Side-chain changes in a minibinder against ribosomal protein uL29

Our target was uL29, a protein of the large ribosomal subunit from Ehrlichia ruminantium. The site was a helical surface where hydrophobic side chains lie among charged ones. All the structures and binding effects you will meet here were predicted, and none were measured.

The target sequence was: MDIIDIRSKTNDELHELLFNLRKELIDVILTKKLDKSHNHFYGSNIKKDIARILTVLSERKNEVKNV

The starting binder, 82 residues long, was: SSLAELERRADEVGNQMAADALTPAEGRRIKELMRRLVGRPAARRKLRLIIEIYEKARRHPADSRREAVSEFLEILEELAAD

Predicted starting complex, target first:
């Protein structure tokens, strides 16, 4: 998911997406030994999406407080 | 009642998850957040889902559970912040 798609979402949508992505990352961590080639790559993409969402939420939080 | 059952599960899972934590401080934080979230009606749906996921996670090796605990903690922190 690219940054443009993330920035198009509301905060409520981003929080729900973040919750679902963290659940998925937990599953990847717990099952990592069975499908290493896909599991390793898939977990890295999940972490990148989580980081991007947190960045956008942090930016929006700072904008609201500065108004 | 349903709330009493959620309180019992949250306490049990909180203790189990704290035992998987990397530090005693993380363990104490996990228990506090679980207790706090039970008292928030708006958080109970997601809290129940987290409890169910962790209960299934108990079937996995301790190394994998320990690695996953930080993500569980992040979810709990985010729920408590709302």
């Amino acid at each position: 998911m690219d940054i443009i798609d993330i920035r198009s979402k509301t905060n409520d949508e981003l929080h729900e997406l973040l919750f679902n992505l963290r659940k998925e990352l937990i599953d990847v961590i717990l099952t990592k030994k069975l499908d290493k080639s896909h599991n390793h790559f898939y977990g890295s993409n999940i972490k990148k999406d989580i980081a991007r969402i947190l960045t956008v939420l942090s930016e929006r939080k700072n904008e609201v407080k500065n108004v | 009642s349903s709330l009493a059952e959620l309180e019992r599960r949250a306490d049990e899972v909180g203790n189990q998850m704290a035992a998987d934590a990397l530090t005693p401080a993380e363990g104490r934080r996990i228990k506090e957040l679980m207790r706090r979230l039970v008292g928030r009606p708006a958080a109970r749906r997601k809290l129940r889902l987290i409890i169910e996921i962790y209960e299934k996670a108990r079937r996995h090796p301790a190394d994998s559970r320990r690695e996953a605990v930080s993500e569980f903690l992040e979810i709990l922190e985010e729920l408590a912040a709302d």

Binder helices 3 and 4 covered the site. At one end, binder R45 and K46 formed salt bridges with target E16, while binder L49, I50 and I75 gathered around target F19. In the middle, binder E71 and E78 paired with target R22, and binder F72 lay against target I26. At the far end, binder A57, H60, S64 and A68 surrounded target L30. Each mutant was built on the current lead and compared with it.

The first mutant, K46->I/H60->Q/E78->N/D82->Y, ranked far lower than the start. It gave no reliable pose, so we cannot describe its new contacts. Removing the charges that paired with target E16 and R22 may have hurt, but no single mutation can take the blame.

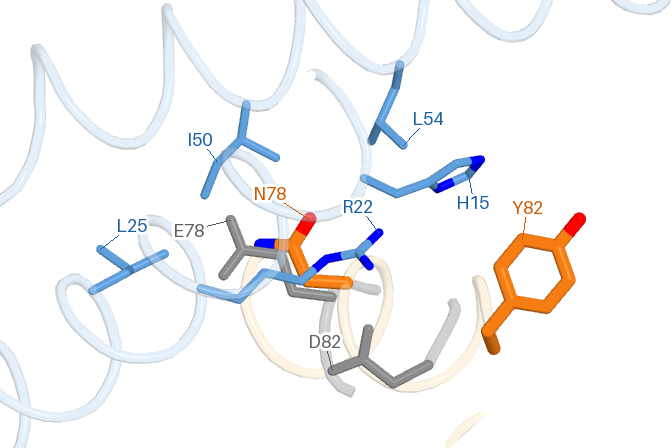
E78->N/D82->Y near target H15, R22 and L25, with the old binder laid onto the new pose, old side chains in gray, new ones in orange and target residues in blue. In every panel, a dashed line is a polar contact in that particular model; the text goes by what most predictions agree on, which may be fewer bonds.

Next came H60->Y/I75->T, which ranked slightly higher and became the current lead. In the binder loop, tyrosine gave up histidine's hydrogen bond to the backbone of target L30, but stayed against that residue and reached target T31. On helix 4, the smaller threonine touched target F19 and R22, as isoleucine had. Either mutation could have supplied the gain.

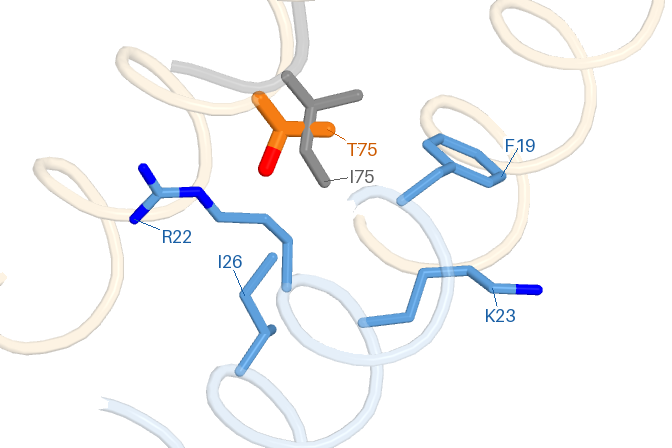
I75->T beside target F19, R22, K23 and I26.

E74->Y, on helix 4, was predicted to boost binding and was carried forward. The glutamate had rested against target R22 without forming a salt bridge, and tyrosine kept the same partner. Arginine offers a hydrocarbon stem and a flat head group, so a less polar neighbor may have packed there more favorably.

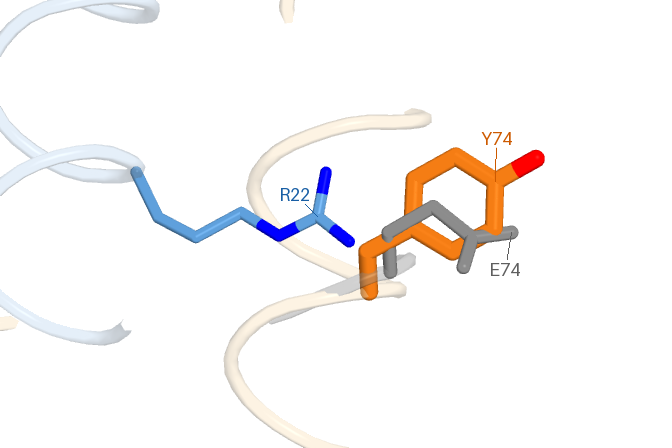
E74->Y next to target R22.

S64->L/F72->W underperformed in silico and was set aside. Leucine kept serine's contact with target L30 and added K32, while tryptophan stayed on target I26. However, binder A68 came away from target L30, and binder T75 from target R22. The added bulk may have disturbed how helix 4 was seated.

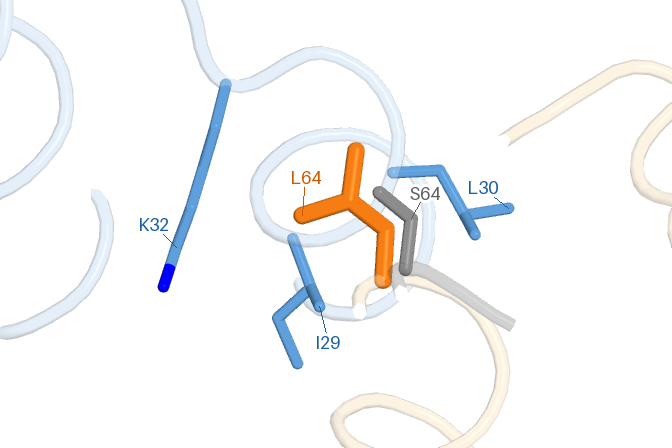
S64->L among target I29, L30 and K32.

With Y60->L, the ranking hardly moved, and tyrosine stayed. Leucine held on to target L30 but lost T31. Elsewhere, binder E67 gained a hydrogen bond to target Y42, and binder E71 reached target I29. Apparently this loop position did not require an aromatic ring.

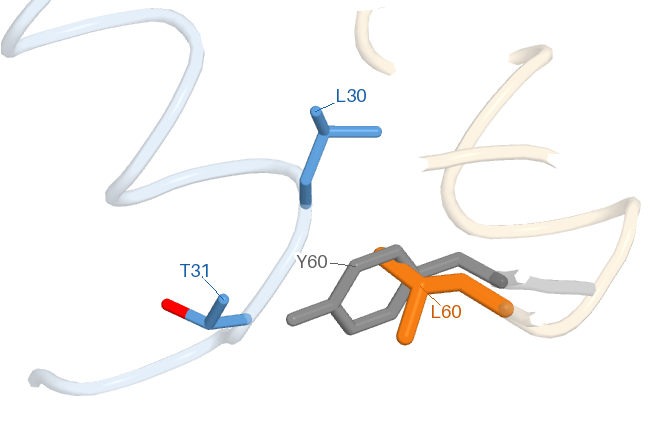
Y60->L beside target L30 and T31.

The mutant L49->E/I53->V/Y74->I/L79->V slightly outperformed the current lead in silico and replaced it. On helix 3, glutamate 49 kept the contact with target F19 and added a salt bridge to target K23, which the shorter valine 53 still touched. On helix 4, isoleucine 74 remained against target R22, and valine 79 met target F19, where leucine had found no steady partner. The new charge pair and extra packing are both plausible contributors, though neither was tested alone.

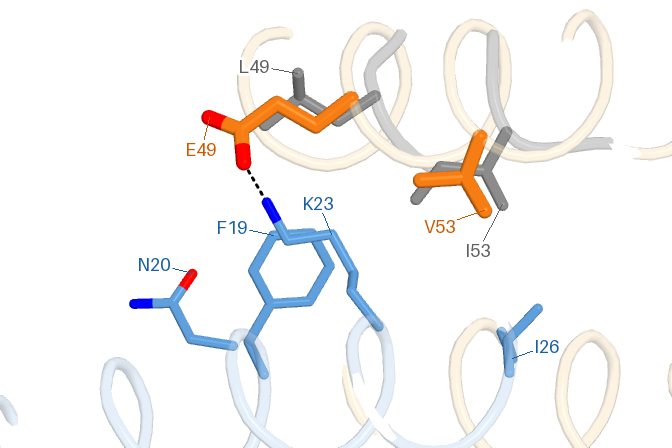
L49->E/I53->V facing target F19, N20, K23 and I26.

A57->W, on helix 3, ranked lower, so alanine remained. Both side chains touched target L30, but with tryptophan, binder Y60 and P61 reached target L34, and binder E67 switched its salt bridge from target K32 to K33. This suggests that making room for the large ring shifted that end of the interface into a poorer fit.

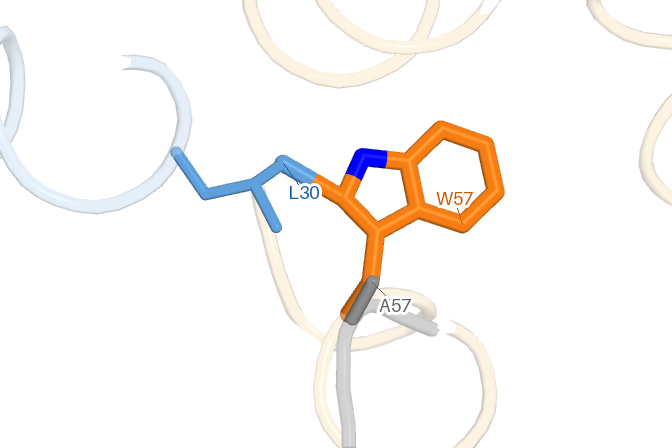
A57->W next to target L30.

D63->E left predicted binding about the same and was not kept. Aspartate, early in helix 4, had no lasting contact with the target, whereas the longer glutamate formed a salt bridge with target K32. At the edge of an interface, water competes for charged groups, which may be why the pairing made so little difference.

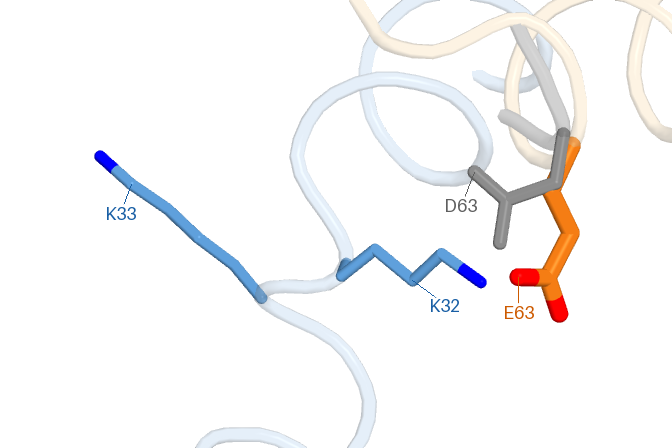
D63->E near target K32 and K33.

I50->K/E71->W/V79->M/D82->Y was predicted to diminish binding sharply and was dropped. In the current lead, binder I50 and V79 touched target F19, binder D82 touched target H15, and binder E71 paired with target R22 while lying against L25, I26 and I29. The mutant could not be placed on the target with confidence. A charge beside F19, or a bulky ring replacing a partner of R22, could have been responsible, but that is only inference.

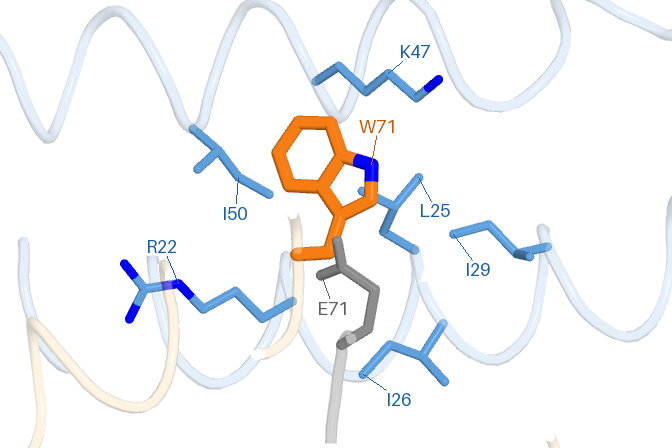
E71->W with target R22, L25, I26, I29, K47 and I50.

D63->Y/E78->F ranked lower, leaving the current lead in place. Position 63 made no steady contact before or after. At position 78, phenylalanine lay against target R22 and L54, giving up glutamate's contact with target L18 and its salt bridge to R22. That lost bridge seems the likelier cause, although the mutations were not separated.

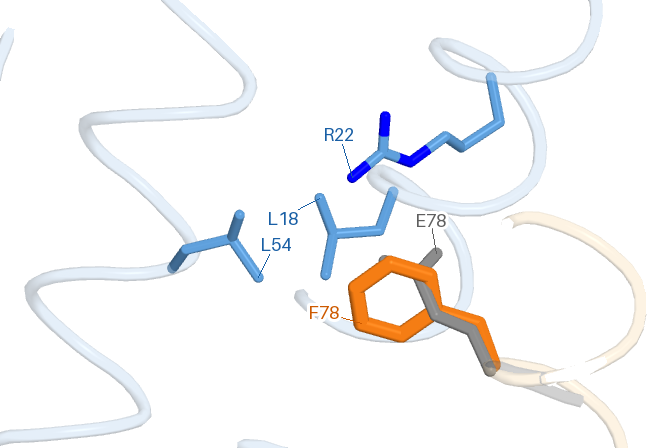
E78->F among target L18, R22 and L54.

The pair K46->P/T75->V underperformed in silico and was discarded. Valine touched target F19 and R22 just as threonine had. Proline still met target F19 but could not replace lysine's salt bridge to target E16. Proline also lacks the backbone hydrogen that helices use for hydrogen bonding, so it may have unsettled helix 3 as well.

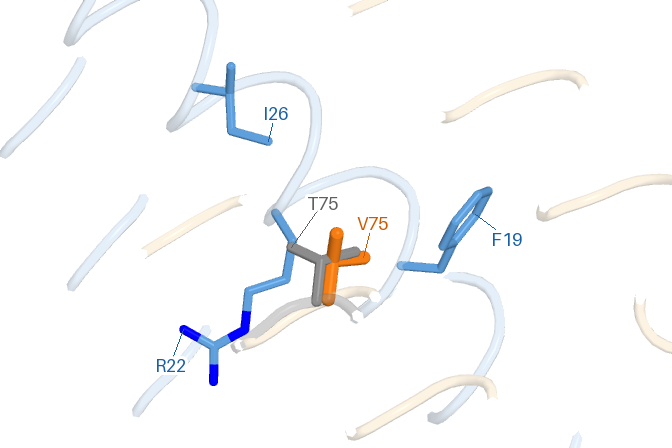
T75->V beside target F19, R22 and I26.

S64->D ranked about level with the current lead, which kept its serine. That serine only grazed target I29 and L30, and aspartate only grazed target L30, K33 and L34. Binder Y60 traded target T31 for L34, and binder E67 traded target K32 for K33. These arrangements seem to have been of similar worth.

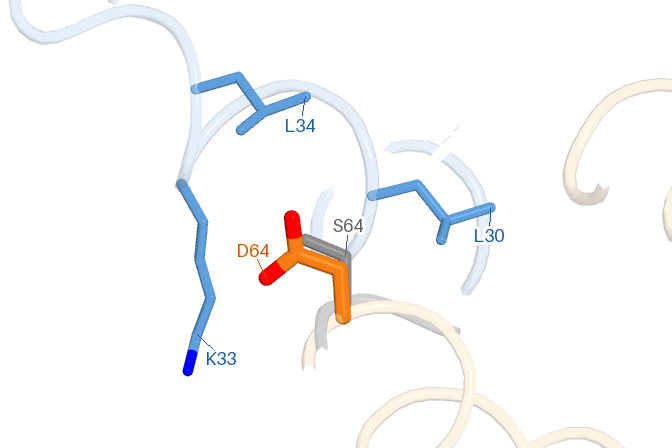
S64->D near target L30, K33 and L34.

For Y60->V/A68->L, predicted binding was essentially unchanged, and neither mutation was adopted. Position 60 moved from target L30 and T31 to K33 and L34, while leucine 68 added target I29 and K33 to alanine's contact with L30. Binder K56 gained a salt bridge to target D27, and binder S64 a backbone hydrogen bond to target K33. Meanwhile, binder E67 and E71 lost their bridges to target K32 and R22, respectively. The gains and losses may have cancelled.

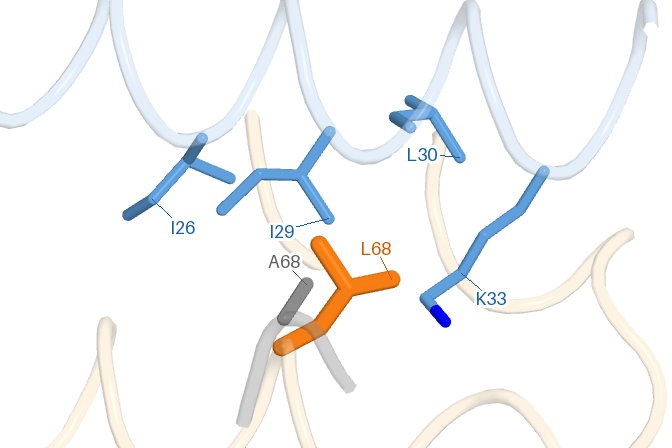
A68->L among target I26, I29, L30 and K33.

R45->E/A68->I was predicted to diminish binding and went no further. Reversing the charge at position 45 removed the salt bridge to target E16 and left no steady contact. Isoleucine 68 spread from target L30 onto I26 and I29, but binder E71 lost its packing against target L25 and I29, and binder Y60 left target T31. Charge repulsion, crowding or both could explain the result.

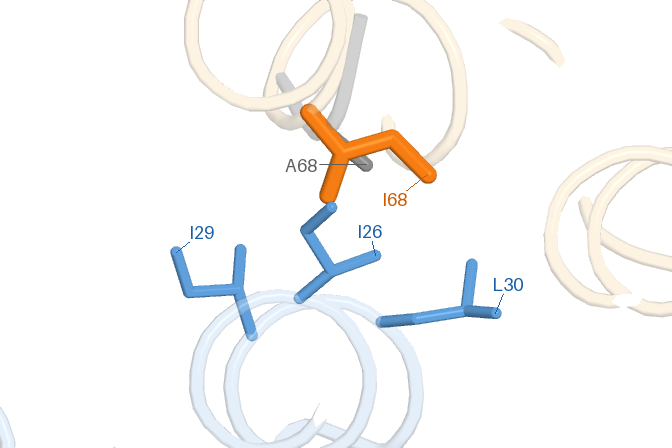
A68->I facing target I26, I29 and L30.

E67->Q made little difference to the ranking, and glutamate was retained. The neutral glutamine lost the salt bridge to target K32 and only brushed target I29, against which glutamate had packed. Together with D63->E, this suggests that pairing with K32 contributed little.

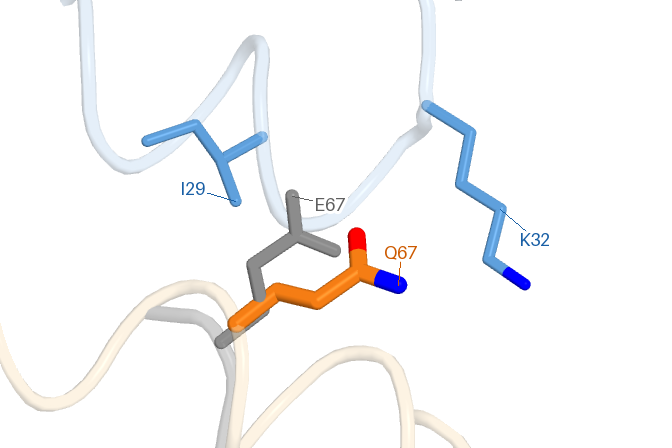
E67->Q beside target I29 and K32.

The best design overall therefore carried L49->E/I53->V/H60->Y/E74->I/I75->T/L79->V. It ranked far higher than the start, and its interface was predicted with confidence.

Its sequence was: SSLAELERRADEVGNQMAADALTPAEGRRIKELMRRLVGRPAARRKLREIIEVYEKARRYPADSRREAVSEFLITLEEVAAD

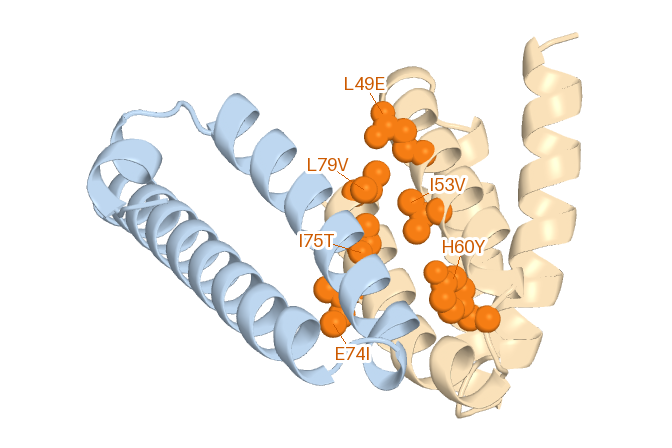
The whole final complex, with the target in pale blue, the binder in pale orange and side chains that differ from the start as orange spheres.

So what did this target want from a binder? The predictions favored complementary charges around a closely fitted hydrophobic strip. That meant basic residues at binder 45 and 46 for target E16, and acidic ones at 71 and 78 for target R22 and at 49 for target K23, although the evidence for each came from combined mutations. Modest side chains at binder 50, 75 and 79 covered target F19, phenylalanine 72 covered target I26, and alanine 57 fitted against target L30. At binder 74, the predictions favored an uncharged packing partner for target R22: tyrosine helped on its own, and isoleucine served in the best design.

Binder positions 60, 63, 64 and 67 each tolerated a substitution, and salt bridges to target K32 seemed to matter little. The predictions argued against tryptophan at 57 and, less directly, against added bulk at 64 and 72 together, lysine at 50, proline in helix 3, and removing the charges that face target E16 and R22.